The target was a DUF3240 domain-containing protein from Hyphomicrobiales.

Target sequence: MQIVEVFLPLDTGSGIPIEPEIIEGIVGGLADRFGGATAFTRAPADGLWKQGATMQKDRILIIEVMVSELDQGWWKKYRTKLEREFEQDEVLIRVTSCRTI

Starting nanobody sequence: EVQLVESGGGLVQPGGSLRLSCAASGFTFFYSAMSWVRQAPGKGLEWVATIWAGLREGDYVDSVKGRFTISRDNAKKSLYLQMNSLRAEDTAVYYCAKYQGENDGIVSRGQGTLVTVSS

Predicted complex (target, then binder):
């Protein structure tokens, strides 16, 4: 099993919010393709995460998908589409090996 | 039940344009990656274009890039293919298709709409 995490900004570089329909479609589309997806935002919140640091203001969406096998070709193409849609030079996709009990 | 109904085909001269439509029902259209595939006389199915859930830009087979534009209207549960600068080799039955699952070799498709490009 592999955990795939997709990191997306919720605002463009100029601070314009990404349309909610785009976000909903991405999360729903991944869930439809892979049988489920979990999404959460990493907000600039204090207390639980750090001491004495100034947090970045950017809102980050993290979409988590578990896959039985990783199709690297598919994910690389998907990353390129996300980079175009979100106007990003690079979209981070992190893959972690795991097992379930 | 999944239903896909294609329309908009017809006879057109080379260099002409057509817009194909596909009305979808029986599934969550908004979450589905949608495709156009075509079958020329005596040939197998050829993938033409795909539009992904949530994304505006589609993927295209090289032979149609710059001439065809795939689009969708989620409110109307409709998929479109704008075909410009048509060529004789574009003659085919065009099908709207839905893919499902991680191993989605299964394609739901409609009855097709015939496009004939001829002088």
């Amino acid at each position: 099993m592999q955990i795939v995490e997709v990191f997306l900004p919720l605002d463009t570089g100029s601070g314009i919010p990404i349309e909610p329909e785009i976000i909903e479609g991405i999360v729903g589309g991944l869930a439809d393709r892979f049988g489920g997806a979990t999404a959460f935002t990493r907000a600039p919140a204090d207390g639980l995460w750090k001491q004495g640091a100034t947090m970045q203001k950017d809102r980050i969406l993290i979409i988590e998908v578990m896959v039985s096998e990783l199709d690297q070709g598919w994910w690389k193409k998907y990353r390129t589409k996300l980079e175009r849609e979100f106007e990003q030079d690079e979209v981070l996709i992190r893959v972690t090996s795991c097992r379930t009990i | 039940e999944v239903q896909l109904v294609e329309s908009g085909g017809g006879l057109v001269q080379p260099g002409g344009s057509l817009r194909l439509s596909c009305a979808a029902s029986g599934f969550t259209f908004f979450y589905s990656a949608m495709s156009w595939v075509r079958q020329a006389p005596g040939k197998g199915l050829e993938w033409v274009a795909t539009i992904w859930a949530g994304l505006r830009e589609g993927d295209y087979v090289d032979s149609v890039k710059g001439r065809f534009t795939i689009s969708r209207d989620n409110a109307k549960k409709s998929l479109y293919l704008q075909m410009n600068s048509l060529r004789a080799e574009d003659t085919a039955v065009y099908y709207c298709a839905k893919y499902q699952g991680e191993n989605d070799g299964i394609v739901s498709r409609g009855q097709g709409t015939l496009v004939t490009v001829s002088s």

All structures and outcomes described here were computed predictions, not measurements.

The first variant, binder Arg56 to Tyr with Glu102 to Thr (numbering sequentially along each chain), was predicted to bind far less tightly than the starting design. Arg56, in CDR2, had formed a salt bridge and a backbone hydrogen bond with target Glu85, while Glu102, in CDR3, had rested against target Phe34. The variant could not be placed reliably on the target, so neither swap could be singled out. The start remained the running best.

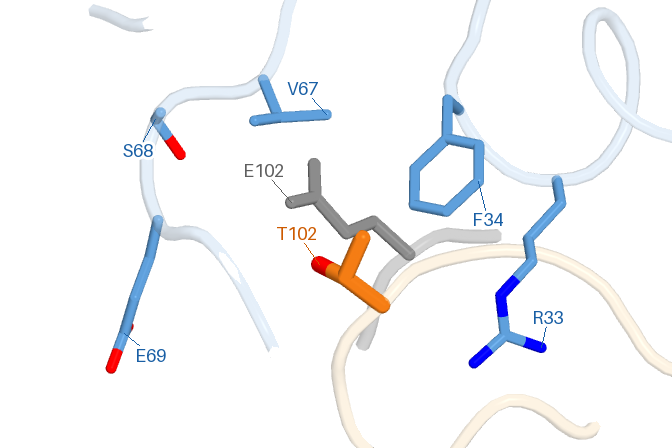
Glu102 to Thr near target Arg33, Phe34 and Glu69, with the old side chain gray, the new one orange and target residues blue. In every panel, a dashed line is a polar contact in that particular model; only those that persist from model to model count as bonds in the text.

When Arg56 to Gly and Asp104 to Ser were made in the binder, predicted binding fell sharply. The old side chains had formed salt bridges with target Glu85 and Arg33, respectively. No dependable complex emerged, perhaps because two charge pairs had been removed at once.

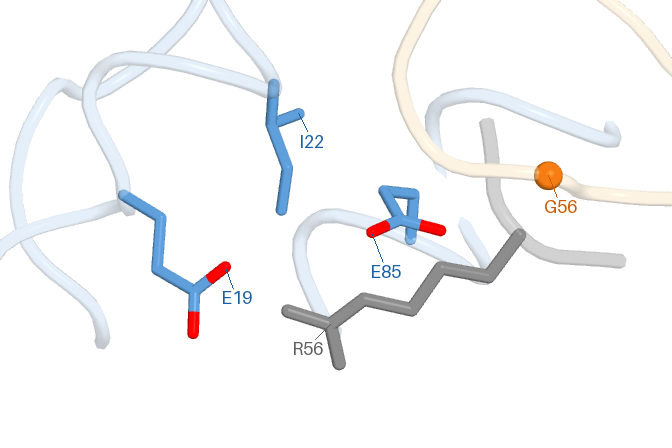
Arg56 to Gly, overlaid on the earlier pose, near target Glu19, Ile22 and Glu85.

According to the prediction, Glu57 to Trp with Asp59 to Glu made the binder far worse at holding the target. These CDR2 acids had paired with target Arg84 and Lys81, respectively. Tryptophan removed one charge and glutamate extended the reach of the other, but the variant's position was too uncertain to show which mattered.

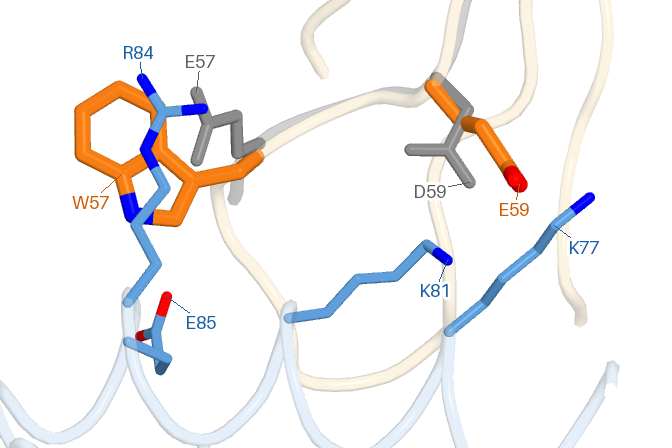
Glu57 to Trp and Asp59 to Glu beside target Lys77, Lys81, Arg84 and Glu85.

As far as predicted binding went, Trp52 to Tyr with Arg56 to Ser was highly beneficial. In CDR2, Trp52 had lain against target Trp74 and Lys81. Tyrosine kept both contacts, reached target Tyr78 and added a hydrogen bond to Trp74. Ser56 retained the backbone hydrogen bond to target Glu85 and replaced the salt bridge with a further hydrogen bond, while binder Ala53 settled against target Gly25. The smaller side chains may have let the loop sit closer to the helices. This variant became the running best.

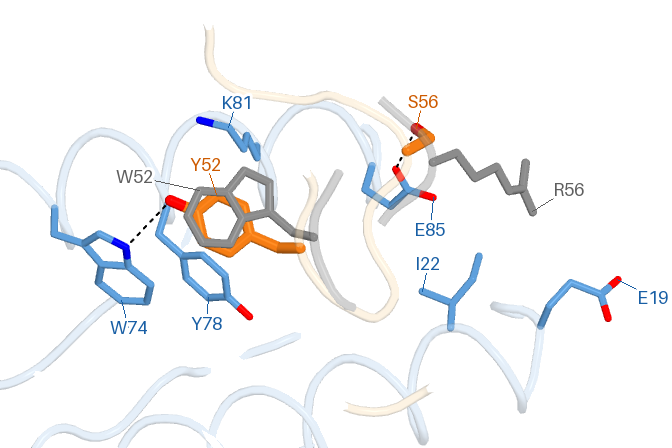
Trp52 to Tyr and Arg56 to Ser with target Trp74, Tyr78, Lys81 and Glu85.

Under the variant combining Phe30 to Leu and Tyr31 to Thr, the modelled interaction was favoured. The CDR1 contacts were unchanged: binder residue 30 still met target Glu21, Glu24 and Gly25, and residue 31 still met target Gly28. They therefore did not explain the gain, although compact side chains may have suited a helix face left flat by glycines. Both swaps were carried forward.

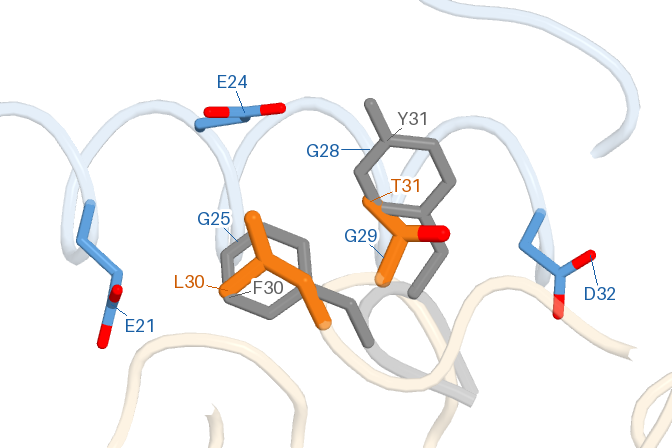
Phe30 to Leu and Tyr31 to Thr along target Glu21, Glu24, Gly25 and Gly28.

Swapping Leu30 to Phe and Gly54 to Ala left a much weaker predicted binder, with no trustworthy placement. Leu30 had covered target Glu21, Glu24 and Gly25, and Gly54 had only grazed target Ile22, Gly25, Ile26 and Glu85. Since Phe30 had been accommodated earlier, suspicion fell on the added methyl group at 54, which might have crowded the helix or strained CDR2. That swap was not tested alone.

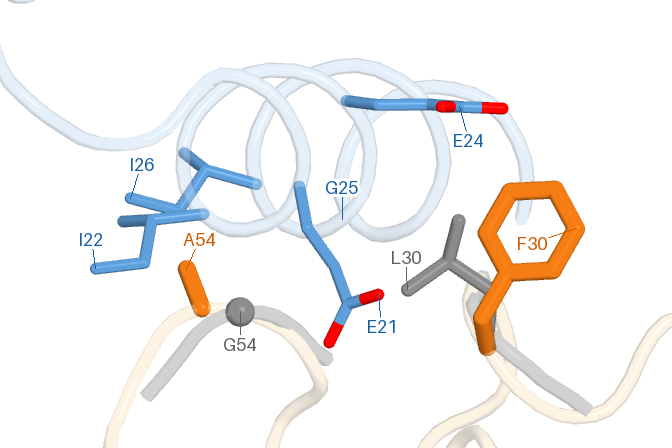
Leu30 to Phe and Gly54 to Ala, overlaid on the earlier pose, near target Glu21, Ile22, Gly25 and Ile26.

Taken alone, Tyr99 to Val was predicted to give tighter binding than the running best. Both side chains merely brushed target Asp32, so the benefit appeared indirect. Further along CDR3, Gln100 gained packing and a hydrogen bond with Asp32, and Gly101 gained a backbone hydrogen bond to target Arg33, although binder Tyr52 lost contact with target Lys81. The smaller, branched valine may have helped the loop settle. It joined the running best.

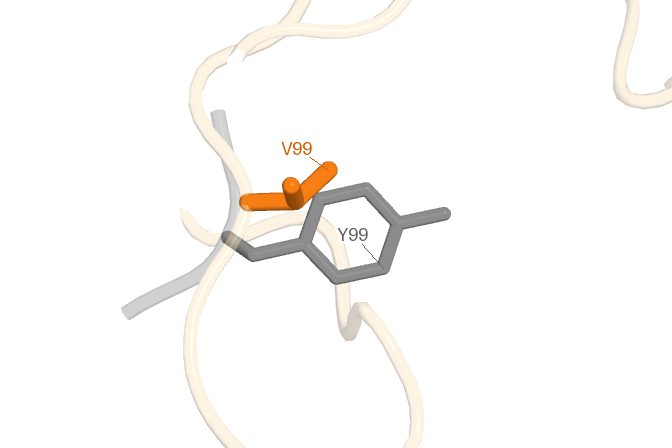
Tyr99 to Val, with no target residue close enough to be drawn.

With Tyr52 to Asp and Ala53 to Ser, computed binding dropped steeply. Asp52 formed a salt bridge with target Lys81 but gave up tyrosine's contacts with target Trp74 and Tyr78. Ser53 stayed against target Gly25 and added hydrogen bonds to the backbone there and at Gly29, while binder Gly101 lost its bond to target Arg33. The new polar contacts apparently could not make up for those losses.

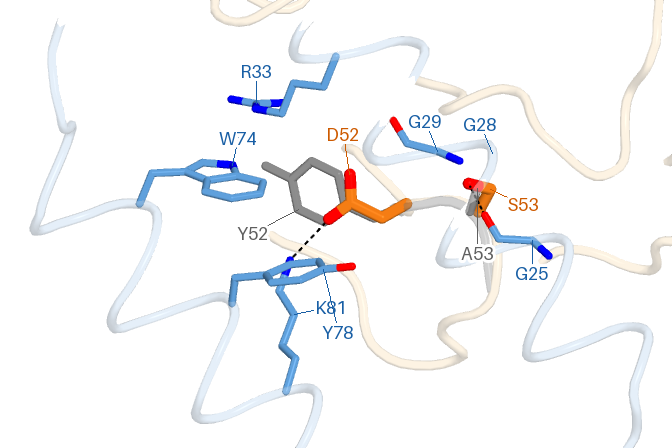
Tyr52 to Asp and Ala53 to Ser among target Gly25, Gly29, Trp74, Tyr78 and Lys81.

In the prediction, Leu30 to Glu with Asp59 to Arg left the binder far less able to hold the target. No reliable arrangement was found, but the old contacts suggested repulsion. Glu30 put an acid where leucine had touched target Glu21 and Glu24, and Arg59 put a positive charge where aspartate had paired with target Lys81.

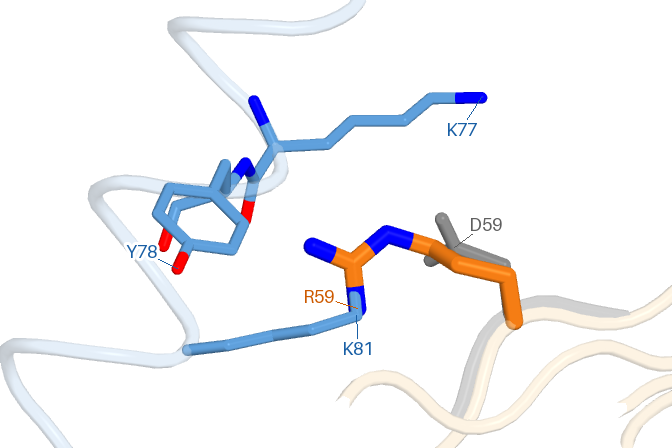
Asp59 to Arg, overlaid on the earlier pose, near target Lys77, Tyr78 and Lys81.

For modelled binding, Thr31 to Ser with Ser56 to Tyr was strongly detrimental. Thr31 had sat against target Gly28, and Ser56 had hydrogen-bonded to target Glu85; the new contacts could not be assigned with confidence. Tyrosine at 56 had now appeared in two poor variants, hinting that a rigid ring fitted badly there, although another swap accompanied it each time.

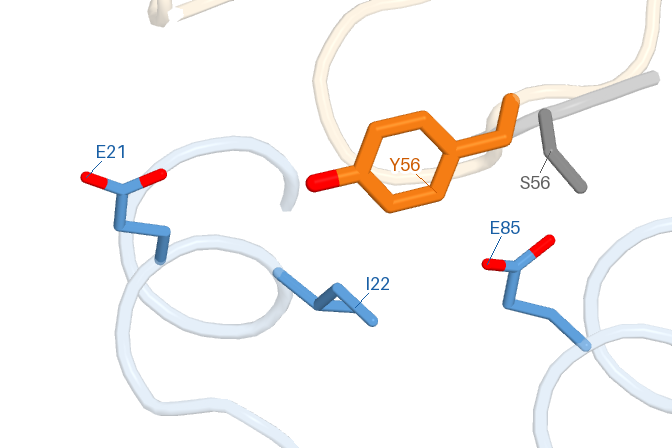
Ser56 to Tyr, overlaid on the earlier pose, near target Glu21, Ile22 and Glu85.

Under the Asp59 to Leu variant, the predicted strength of the interaction was essentially unaffected. Leucine traded the salt bridge with target Lys81 for packing against Lys77 and Lys81, whose long side chains offer nonpolar surface. Binder Leu55 lost contact with Lys81, but binder Glu57 took over the salt bridge and Gly58 added a backbone hydrogen bond to that lysine. These changes seemed to cancel, and the running best kept Asp59.

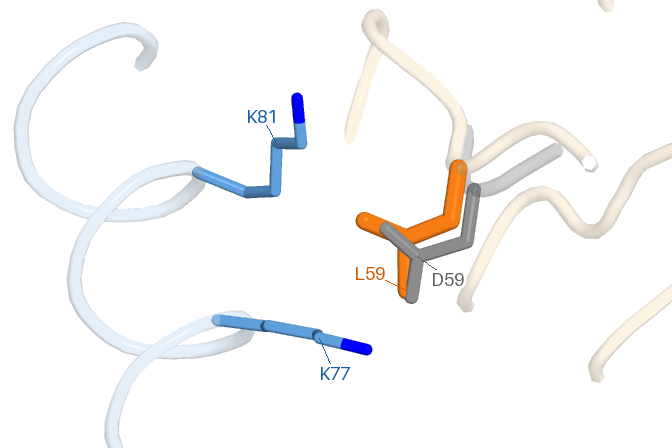
Asp59 to Leu beside target Lys77 and Lys81.

Swapping Tyr52 to Phe and Glu57 to Asp gave a weaker predicted binder. Phenylalanine touched target Trp74 and Lys81 but lost the hydrogen bond to Trp74 and the contact with Tyr78. Asp57 preserved the salt bridge to target Arg84 and the contact with Lys81, yet no longer packed against Arg84. The missing hydroxyl, the shorter acid or both could have been responsible.

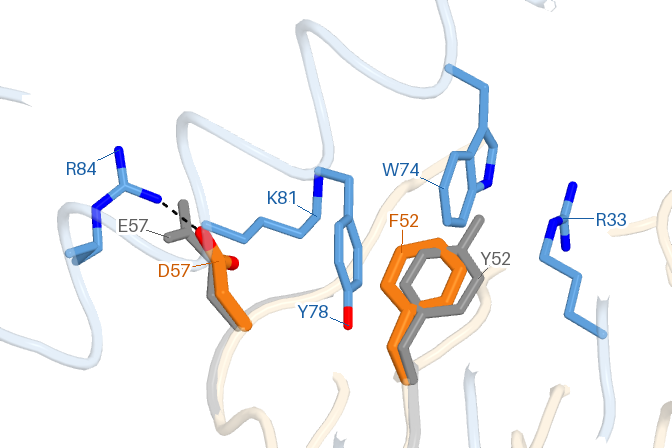
Tyr52 to Phe and Glu57 to Asp with target Trp74, Tyr78, Lys81 and Arg84.

Taken together, Asp59 to Gln and Gly101 to Glu were expected to give far looser binding than the running best. Gln59 lost the salt bridge and only skimmed target Lys77 and Lys81, and binder Glu57 stopped packing against Lys81. Glu101 leaned on target Arg33 without the backbone hydrogen bond that glycine had made. CDR3 may have needed glycine's conformational freedom, though the two effects were not separated.

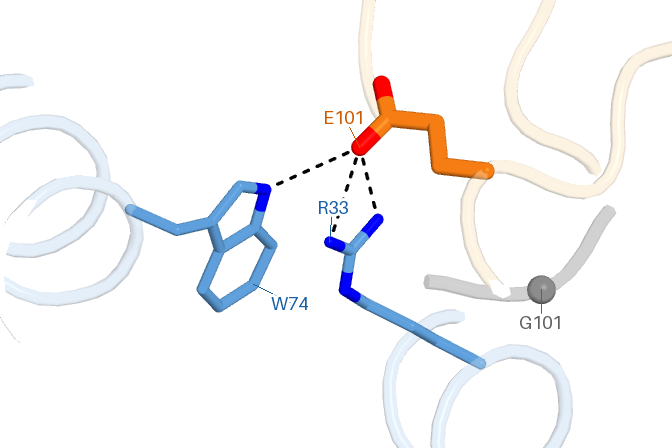
Gly101 to Glu, with the old binder overlaid on the new pose, near target Arg33 and Trp74.

When Tyr52 to Arg and Glu57 to Asp were introduced, predicted binding went down greatly, and no convincing complex was obtained. Tyr52 had engaged target Trp74 and Tyr78, and Glu57 had engaged target Lys81 and Arg84. The same Asp57 had cost less alongside Phe52, suggesting that an aromatic ring suited position 52 better than a positive charge near Lys81.

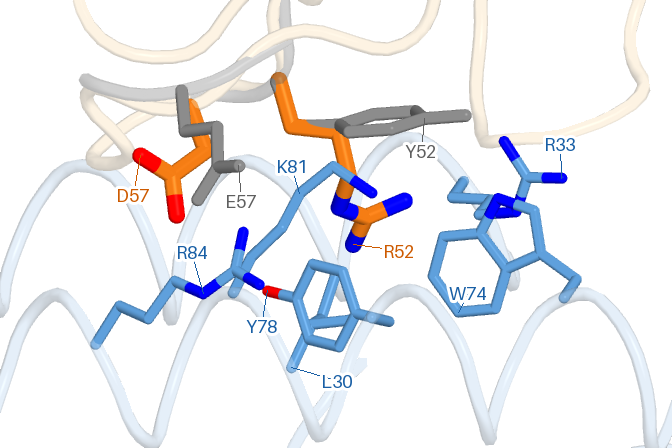
Tyr52 to Arg and Glu57 to Asp, overlaid on the earlier pose, near target Arg33, Trp74, Tyr78, Lys81 and Arg84.

According to the prediction, Ala53 to Thr made the binder much worse at holding the target. Threonine kept alanine's contact with target Gly25, hydrogen-bonded to its backbone and reached target Gly29. However, binder Tyr52 lost target Tyr78, and binder Leu55 exchanged target Ile26 for Leu82. The extra bulk probably pushed these neighbours out of position.

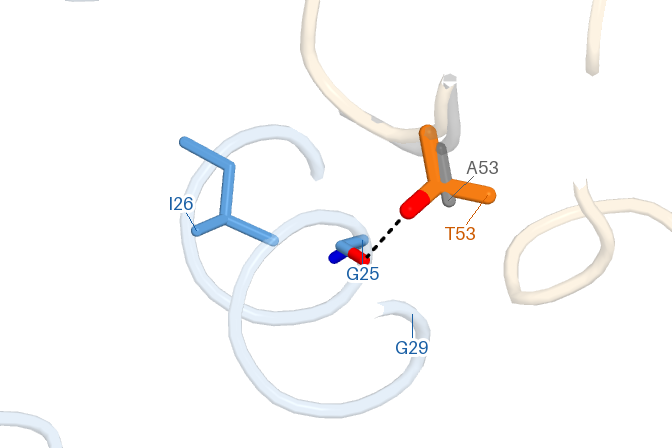
Ala53 to Thr against target Gly25, Ile26 and Gly29.

As far as computed binding went, Val99 to Thr was roughly neutral. Like valine, the similarly shaped threonine scarcely reached target Asp32, while binder Tyr52 regained contact with target Lys81. Shape may have mattered more than polarity at 99. The running best kept valine.

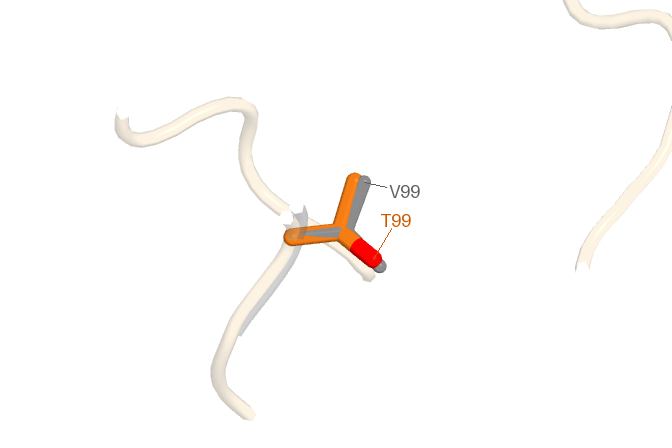
Val99 to Thr, with no target residue near enough to be shown.

The best design overall carried Phe30 to Leu, Tyr31 to Thr, Trp52 to Tyr, Arg56 to Ser and Tyr99 to Val. Its interface was modelled with confidence, and its predicted binding was far better than that of the start.

Final sequence: EVQLVESGGGLVQPGGSLRLSCAASGFTFLTSAMSWVRQAPGKGLEWVATIYAGLSEGDYVDSVKGRFTISRDNAKKSLYLQMNSLRAEDTAVYYCAKVQGENDGIVSRGQGTLVTVSS

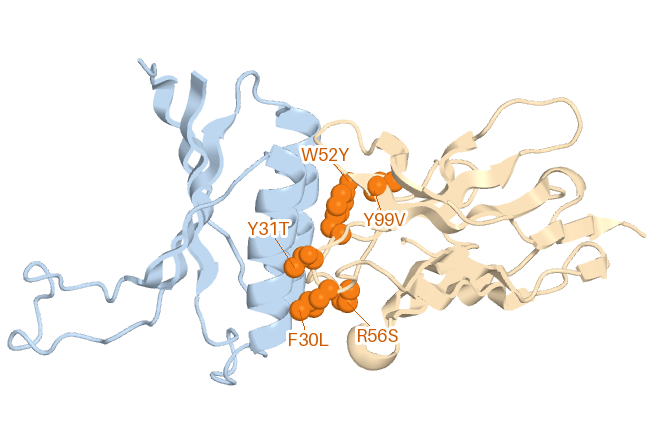
The final complex, with the target pale blue, the binder pale orange and side chains differing from the start as orange spheres.

The predictions favoured a binder with CDR2 seated closely against the target's helices. This meant a hydroxyl-bearing aromatic ring at 52 for target Trp74 and Tyr78, very small residues at 53 and probably 54 beside target Gly25, and a nonpolar Leu55 against target Ile26 and Tyr78. A small hydrogen-bonding residue at 56 served target Glu85, and glutamate at 57 reached target Arg84. Position 59 accepted either aspartate or leucine against target Lys81.

Around this core, the predictions favoured compact Leu30 and Thr31 in CDR1 and a small branched residue at 99, with binder Gln100, Gly101, Glu102 and Asp104 engaging target Asp32, Arg33 and Phe34. They argued most directly against added bulk at 53. On the less certain evidence of paired swaps, they also disfavoured a charge at 52, tyrosine at 56, glutamate at 101, and charges at 30 or 59 matching those of the facing target residues. An extra hydrogen bond or salt bridge did not rescue variants that gave up the close fit of CDR2.